Walking a nanobody across the helices of barstar

The surface of barstar that this binder covers is built almost entirely from helices. Small nonpolar side chains, mostly alanines, form shallow patches there, and many arginines surround them, so the area is greasy in places and strongly positive overall. A few acidic residues add local negative charge. Barstar is best known as the natural inhibitor of the ribonuclease barnase.

The target, barstar: MQVCKLQPLEAVGLEYEQLERFWRRLGPETGELALGAAMEDIALMMHEAQMAWQLGDRPALRRCAAGLRGAADRLGMPLLCVVAGDVLTLCDDGDASALAATVARLQRVGERSLCAVWDAQVPVG

The binder was a nanobody, a single antibody domain that touches its target mainly through loops called CDRs. Its residues are numbered straight along the chain shown, not by an antibody scheme.

The starting binder: QVQLQESGGGLVQAGGSLRLSCAASGGISDDYDMAWFRQAPGKAREFAAGISSKTGFRDYEDSVKGRFTISRDNAKNTMYLQMNSLKPEDTAVYYCAATDVPGFFANTDPDFYDYWGKGTQVTVSS

Predicted complex (target, then binder):
Amino acid sequence: MQVCKLQPLEAVGLEYEQLERFWRRLGPETGELALGAAMEDIALMMHEAQMAWQLGDRPALRRCAAGLRGAADRLGMPLLCVVAGDVLTLCDDGDASALAATVARLQRVGERSLCAVWDAQVPVG
Amino acid sequence: QVQLQESGGGLVQAGGSLRLSCAASGGISDDYDMAWFRQAPGKAREFAAGISSKTGFRDYEDSVKGRFTISRDNAKNTMYLQMNSLKPEDTAVYYCAATDVPGFFANTDPDFYDYWGKGTQVTVSS
């Protein structure tokens, strides 16, 4: 069992219908493994986004944000989708201070969204 | 130079079938994730089907699941979309897309893909 560190600054919600649809699409034999793989895709892209930000590589950061938006949509993580979209927009023509703040928010919201999915224990109990 | 070229589009009656092809060249390898997106008139470009190079997992948008089958022939560096039981609402320009950042699942966000074909028109008449 994984213990998630909850941060009181920003709550995240899950679209449970969309998350359940993902799980049931794959069937019981593959659903648990597939959910884990989808969460791993998100975790890897969050890491890559942080690295791209630290290197000042806006094109790479933009691609990671788009990737997170797609993966978050698959798992029913609407706030992560929104924040990832904001990063994507700011990468094009955004103020550097706004981008920095939003990348920080992306990391916090991403972490909380992953914890929320894990805590929901969708079909895996 | 990375290039994607779609073919196989056309006009077809409802209930019919088409097979789209996407030939990849210029450095696109079997390590790339590939996907089909479609854009209906006046609408945003939307994910239709994708295949992960890392896992081979095939994913489909809900409205095409059971009717469309994505496949990939790495020896020919070509991706296919078999479209059966076509409906007028499948009318769209179909785009092939690729990315060199593979995931366990092909990503559904078009901004994730760096390489795009010019598109092929599919028109399904009633």

No laboratory measurement stands behind what follows: a computer model predicted the structures, and its own rating of each interface decided whether a mutation helped or hurt.

In the starting model, the long CDR3 loop did most of the work. Binder Phe104 and Phe105 lay on barstar's alanines, including Ala37, while binder Asp109, Asp111 and Asp114 formed salt bridges with barstar Arg62, Arg63 and Arg69. From CDR2, binder Asp59 paired with barstar Arg25 and Arg74. Each step below changed the parent sequence, meaning the best design so far.

Step 1 combined F57L in CDR2 with F105M and D114W in CDR3. The modelled interface deteriorated sharply, and the parent sequence stayed as it was. Phe57 had packed on barstar Leu26, Phe105 on a pocket of Phe22, Ala34, Ala37, Ala38 and the Arg74 side chain, and Asp114 had paired with Arg63. The model could not place the variant reliably, so no new contacts can be read. Swapping an acid for tryptophan beside an arginine gives up a charge pair, which may have contributed, but the three mutations cannot be separated.

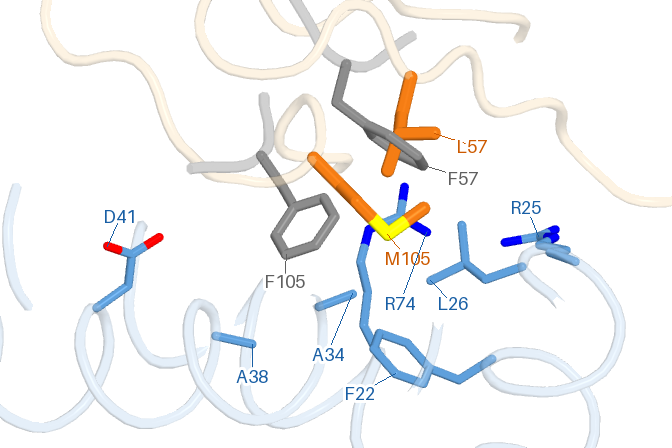
Close-up of F57L and F105M, with the old side chains gray, the new ones orange, and barstar residues Phe22, Arg25, Leu26, Ala34, Ala38, Asp41 and Arg74 blue. These views use one predicted model apiece and draw its polar contacts as dashes; the discussion ignores those that don't recur across predictions.

Step 2 tried G103S, in CDR3. The modelled interface improved, and Ser103 was carried forward. Gly103 had only grazed barstar Asp41; Ser103 grazed both Asp41 and Met45. Glycine has no side chain, so even a small polar one probably offered a little more to touch, though such light contacts explain the gain only in part.

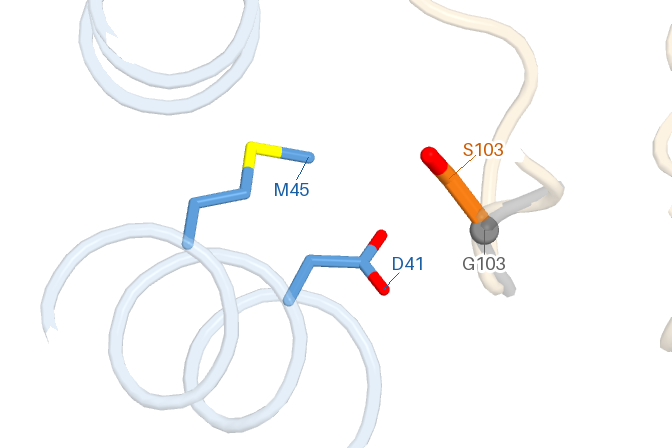
Close-up of G103S beside barstar Asp41 and Met45.

Step 3 paired V101L with F104V, both in CDR3. The modelled interface deteriorated, and neither mutation was kept. Leu101 still packed on barstar Arg63, as Val101 had. Val104 held on to Ala37 and its backbone hydrogen bond to Asp41, but lost the packing on Glu40 and Asp41 that Phe104 had provided. Neighboring Phe105 also lost its contact with Ala37. The smaller valine probably covered less of the surface, although this pair alone cannot prove it.

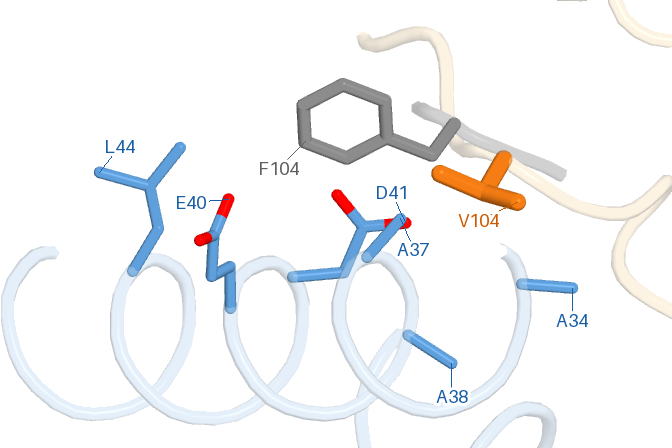
Close-up of F104V with barstar Ala34, Ala37, Ala38, Glu40, Asp41 and Leu44.

Step 4 joined D59G in CDR2 to D109S in CDR3. The modelled interface deteriorated sharply, so both aspartates remained. In the parent sequence, Asp59 paired with barstar Arg74, and Asp109 paired with Arg69 while packing on Ala66. The variant had no dependable predicted placement. Removing two negative charges from an arginine-rich surface is a likely reason, but the share of each is unknown.

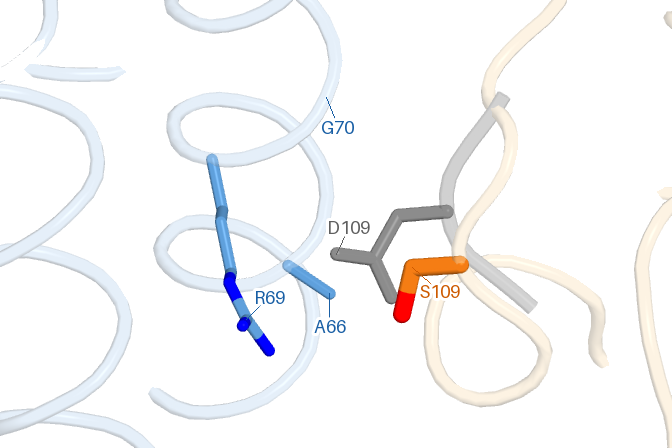
Close-up of D109S with barstar Ala66, Arg69 and Gly70.

Step 5 put D59Q in CDR2 together with T108R in CDR3. Again the modelled interface deteriorated sharply, and the parent sequence was unchanged. Asp59 had its salt bridge with barstar Arg74, and Thr108 lightly touched Gly70 and Arg74. Once more the model gave no trustworthy pose. Glutamine is similar in shape to an acid but uncharged, and the new arginine brought positive charge towards barstar's own Arg74, so both changes plausibly worked against attraction.

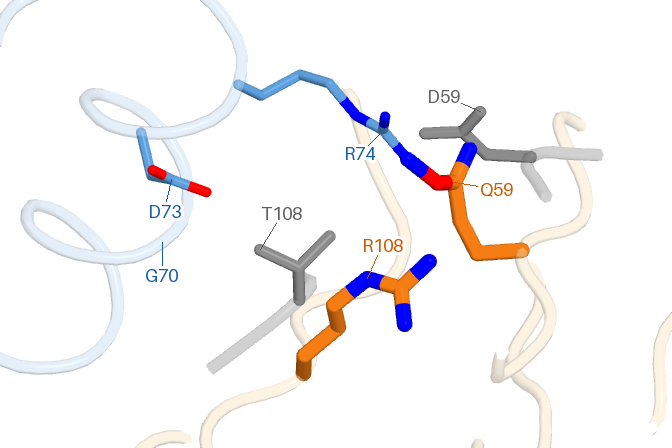
Close-up of D59Q and T108R with barstar Gly70, Asp73 and Arg74.

Step 6 combined V101L and F105L in CDR3. The modelled interface improved, and both leucines joined the parent sequence. Leu101 packed on barstar Arg63 just as valine had, and Leu105 kept every listed contact of Phe105: Phe22, Ala34, Ala37, Ala38, Arg74 and the backbone hydrogen bond to Asp41. Binder Tyr60 also gained a backbone hydrogen bond to Arg25. Leucine evidently suits this nonpolar pocket in the model, but the contacts do not show which mutation brought the gain.

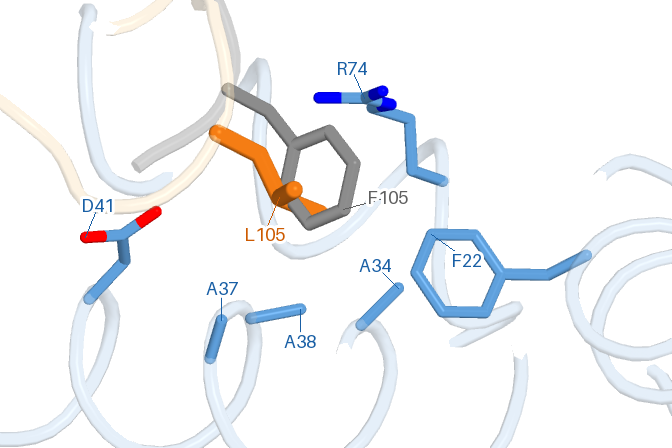
Close-up of F105L with barstar Phe22, Ala34, Ala37, Ala38, Asp41 and Arg74.

Step 7 tried F57K in CDR2 with L101I and A106M in CDR3. The modelled interface deteriorated sharply, and all three were dropped. In this parent sequence, Phe57 packed on barstar Thr30, Leu33 and Ala34, whereas Lys57 only brushed Thr30. Ile101 kept its contact with Arg63, and Met106 kept its backbone hydrogen bond to Arg74, but Leu105 lost Ala34 and Ala37. A charged lysine is a poor match for a nonpolar patch, which may be part of the story.

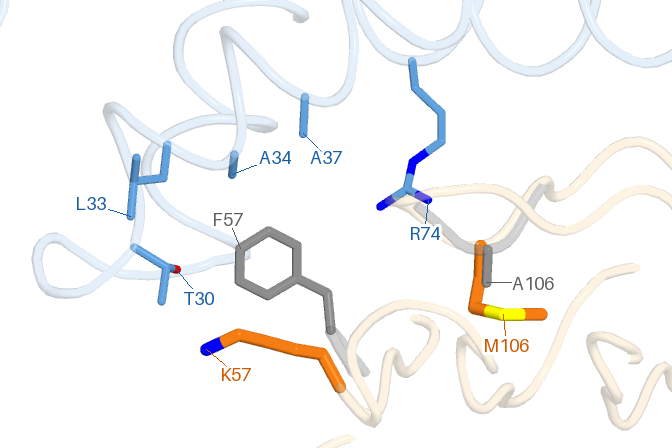
Close-up of F57K and A106M with barstar Thr30, Leu33, Ala34, Ala37 and Arg74.

Step 8 tested S103L, in CDR3, by itself. The modelled interface deteriorated sharply, and Ser103 stayed. Serine had touched barstar Asp41 and Met45 only lightly; with leucine, the model lost its confidence in where the binder sat. The bulkier side chain may not have fitted the loop as it then stood, but the contacts do not settle the matter.

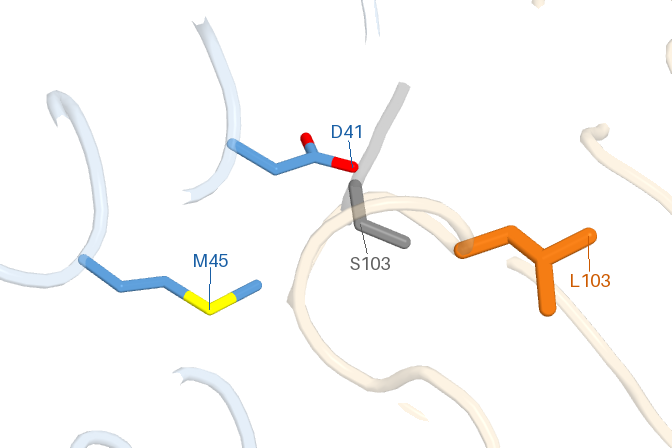
Close-up of S103L, laid onto the earlier design's pose, with barstar Asp41 and Met45.

Step 9 replaced the CDR2 aromatic through F57S. The modelled interface held about level, so the parent sequence kept Phe57. Ser57 made no lasting contact with barstar, giving up the packing on Thr30, Leu33 and Ala34, and the Tyr60 backbone hydrogen bond to Arg25 also disappeared. That so much contact could go at so little cost suggests this edge of the interface contributes modestly.

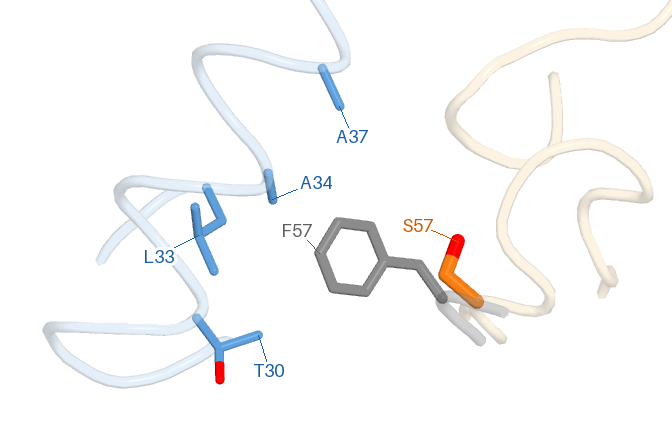
Close-up of F57S with barstar Thr30, Leu33, Ala34 and Ala37.

Step 10 examined F104V, in CDR3, alone. The modelled interface deteriorated, and Phe104 was retained. Val104 kept the listed packing on barstar Ala37, Glu40 and Asp41 as well as the backbone hydrogen bond to Asp41; only the Tyr60 bond to Arg25 was lost. The contact list therefore explains little, though a smaller side chain without an aromatic ring may simply bury less surface.

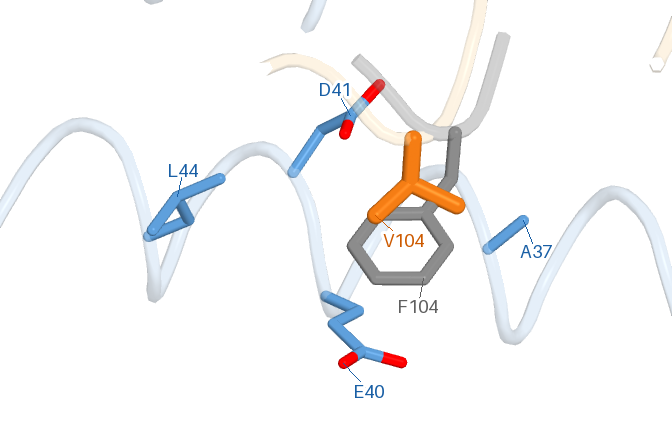
Close-up of F104V with barstar Ala37, Glu40, Asp41 and Leu44.

Step 11 paired L105F with D109T in CDR3. The modelled interface deteriorated sharply, and the parent sequence stood. Phe105 preserved all of the leucine's contacts and added barstar Leu26. Thr109 still packed on Ala66 and hydrogen-bonded to its backbone, but the salt bridge with Arg69 was gone, as was the framework Asp62 bridge to Arg25. Lost charge pairing is the likelier cause, since the packing at 105 did not shrink.

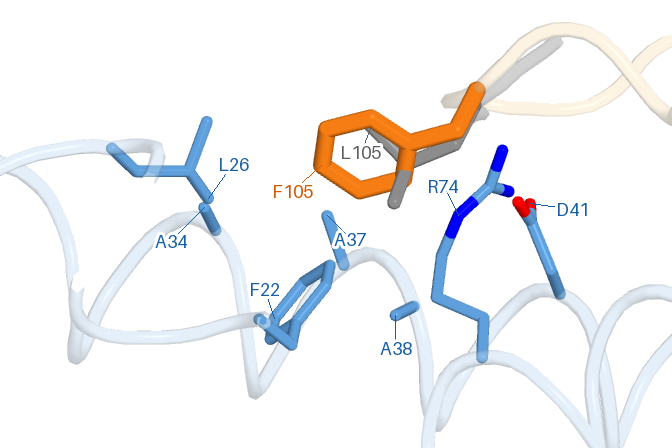
Close-up of L105F with barstar Phe22, Leu26, Ala34, Ala37, Ala38, Asp41 and Arg74.

Step 12 combined D109S and D111E in CDR3. The modelled interface deteriorated sharply, and both aspartates were kept. Ser109 packed on barstar Ala66 but could not pair with Arg69. Glu111 held its salt bridge with Arg69, yet it only packed on Arg62, where Asp111 had paired with both arginines, and it lost Leu88. Fewer charge pairs offer a reasonable explanation, without dividing the blame.

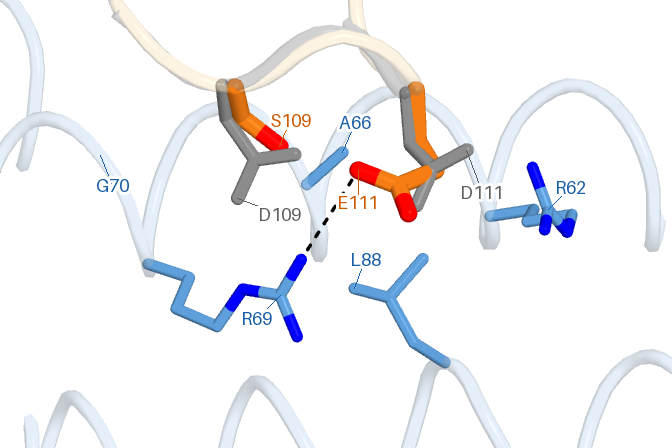
Close-up of D109S and D111E with barstar Arg62, Ala66, Arg69, Gly70 and Leu88.

Step 13 introduced F112E, in CDR3. The modelled interface deteriorated sharply, leaving Phe112 in place. The phenylalanine had packed on barstar Met45 and Gly67, and with glutamate the predicted pose was no longer reliable. A charged side chain is poorly suited to a contact made by nonpolar packing, even with arginines elsewhere on the surface.

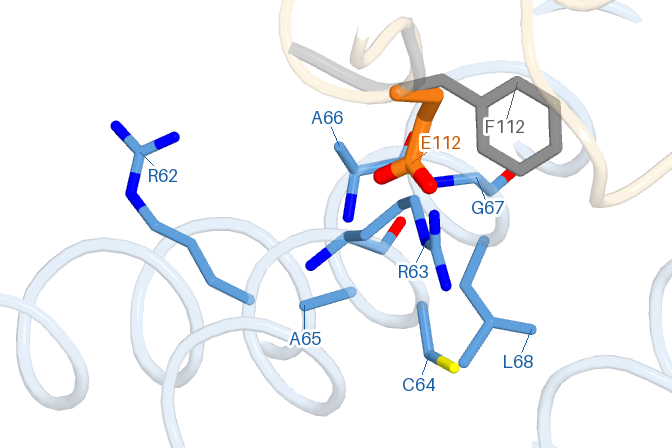
Close-up of F112E, laid onto the earlier design's pose, with barstar Arg62, Arg63, Cys64, Ala65, Ala66, Gly67 and Leu68.

Step 14 brought together P102V, S103L and D114E in CDR3. The modelled interface improved, and all three were carried forward. Val102 grazed barstar Leu44 as Pro102 had, Leu103 now packed on Asp41 and Met45, and Glu114 kept the salt bridge and packing with Arg63. Leu101 moved from Arg63 to Glu48, and the Asp100 bridge to Arg63 was lost. Leucine's larger nonpolar side chain probably helped at Met45 here, but it had failed alone, so its value seems to depend on its companions.

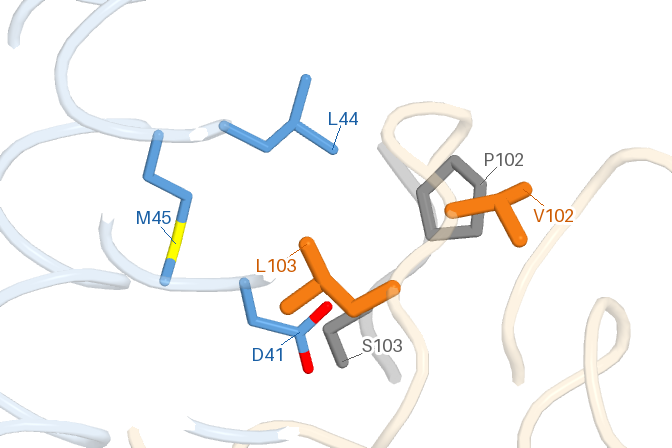
Close-up of P102V and S103L with barstar Asp41, Leu44 and Met45.

Step 15 tried L101K with D109L in CDR3. The modelled interface deteriorated sharply, and neither was adopted. Lys101 formed a new salt bridge with barstar Glu48, in place of leucine's packing on Leu44 and Glu48. Leu109 packed on Ala66 and Arg69 but could not replace the aspartate's salt bridge with Arg69. The Asp62 bridge to Arg25 vanished too. The charge gained at 101 evidently did not make up for the other losses.

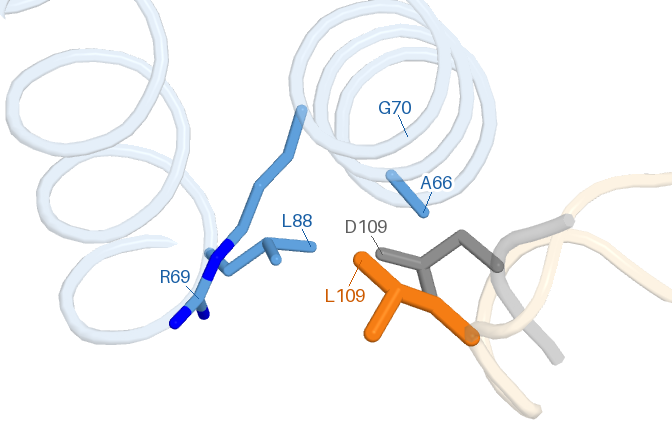
Close-up of D109L with barstar Ala66, Arg69, Gly70 and Leu88.

Step 16 joined L101V and D111T in CDR3. The modelled interface deteriorated, and the parent sequence was retained. Val101 made no steady contact with barstar, where Leu101 had packed on Leu44 and Glu48. Thr111 packed on Arg62 and Ala66 but lost both salt bridges, to Arg62 and Arg69. A shorter side chain and a missing charge could each have played a part.

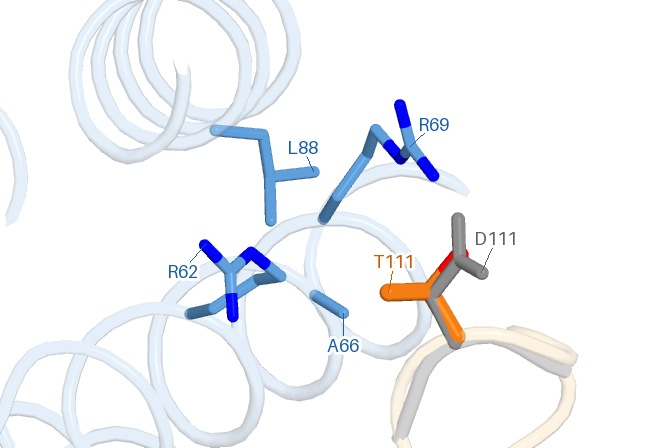
Close-up of D111T with barstar Arg62, Ala66, Arg69 and Leu88.

Step 17 combined D111N and E114D in CDR3. The modelled interface was essentially unchanged, and neither mutation was taken up. Asn111 only skimmed the residues around barstar Arg62 and Arg69, losing both salt bridges, while Asp114 kept its pairing with Arg63. Binder Asp100 regained a bridge to Arg63, and Thr99 gained a hydrogen bond to it. These new contacts may have offset the charge lost at 111.

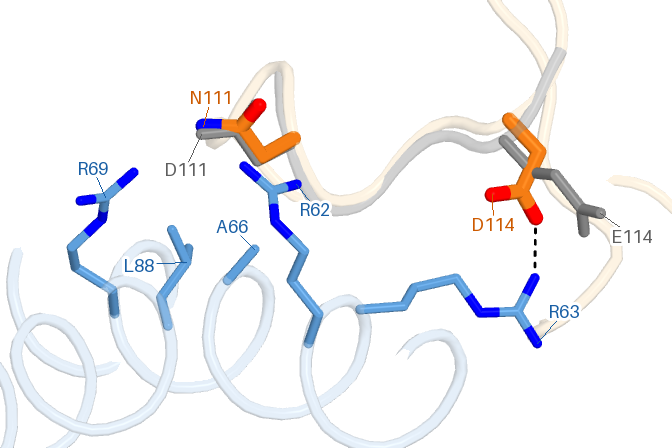
Close-up of D111N and E114D with barstar Arg62, Arg63, Ala66, Arg69 and Leu88.

Step 18 set D59P in CDR2 beside L103E in CDR3. The modelled interface deteriorated sharply, and both were rejected. Pro59 made no steady contact, so the salt bridges from Asp59 to barstar Arg25 and Arg74 were lost. Glu103 still packed on Met45 but no longer on Asp41, whose like charge would be expected to repel it. Either change could have done harm.

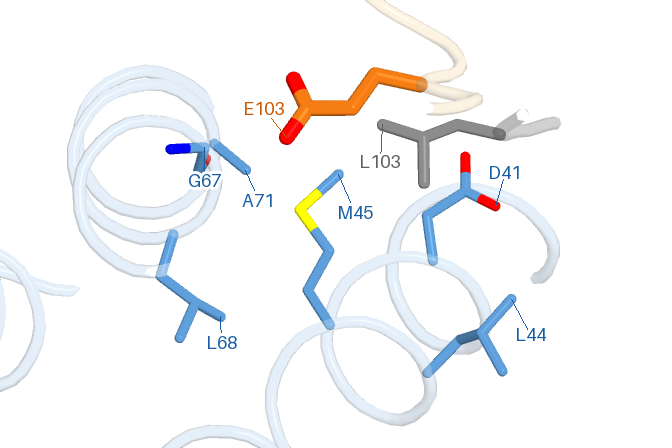
Close-up of L103E with barstar Asp41, Leu44, Met45, Gly67, Leu68 and Ala71.

The best design was therefore the parent sequence from step 14, which differs from the start by V101L, P102V, G103L, F105L and D114E. Its modelled interface improved greatly over the starting one, and the model placed it with confidence.

The best design: QVQLQESGGGLVQAGGSLRLSCAASGGISDDYDMAWFRQAPGKAREFAAGISSKTGFRDYEDSVKGRFTISRDNAKNTMYLQMNSLKPEDTAVYYCAATDLVLFLANTDPDFYEYWGKGTQVTVSS

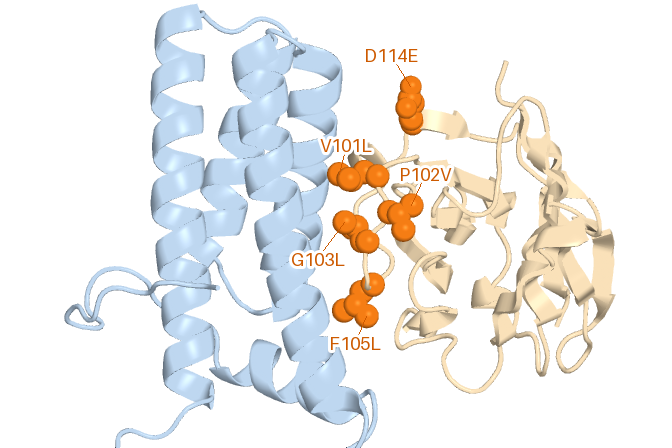
The whole final complex, with barstar pale blue, the binder pale orange, and the side chains that differ from the start shown as orange spheres.

For this face of barstar, the predictions favor a binder that sets negative charge against the arginines and nonpolar side chains against the patches between them. Acids at binder positions 59 and 109 look most important: every replacement was sharply worse, though always alongside another mutation. Position 114 accepted either aspartate or glutamate opposite Arg63. Aspartate at 111 bridges two arginines, but asparagine cost nothing overall when paired with E114D, so that charge appears useful and not essential.

Among the nonpolar positions, 104 favors phenylalanine over valine, the clearest single result of this kind, and 112 favors phenylalanine over glutamate. Leucine fits well at 105 and belongs to the best design at 101 and 103, but at 103 it helped only with its partners, so loop neighbors are best considered together. Position 57 tolerated serine and appears less critical. The predictions advise against giving up the acids at 59 and 109, and against placing an acid at 112. They also give reason for caution, from combined mutations only, about adding positive charge at 57 or 108 and an acid at 103 near Asp41.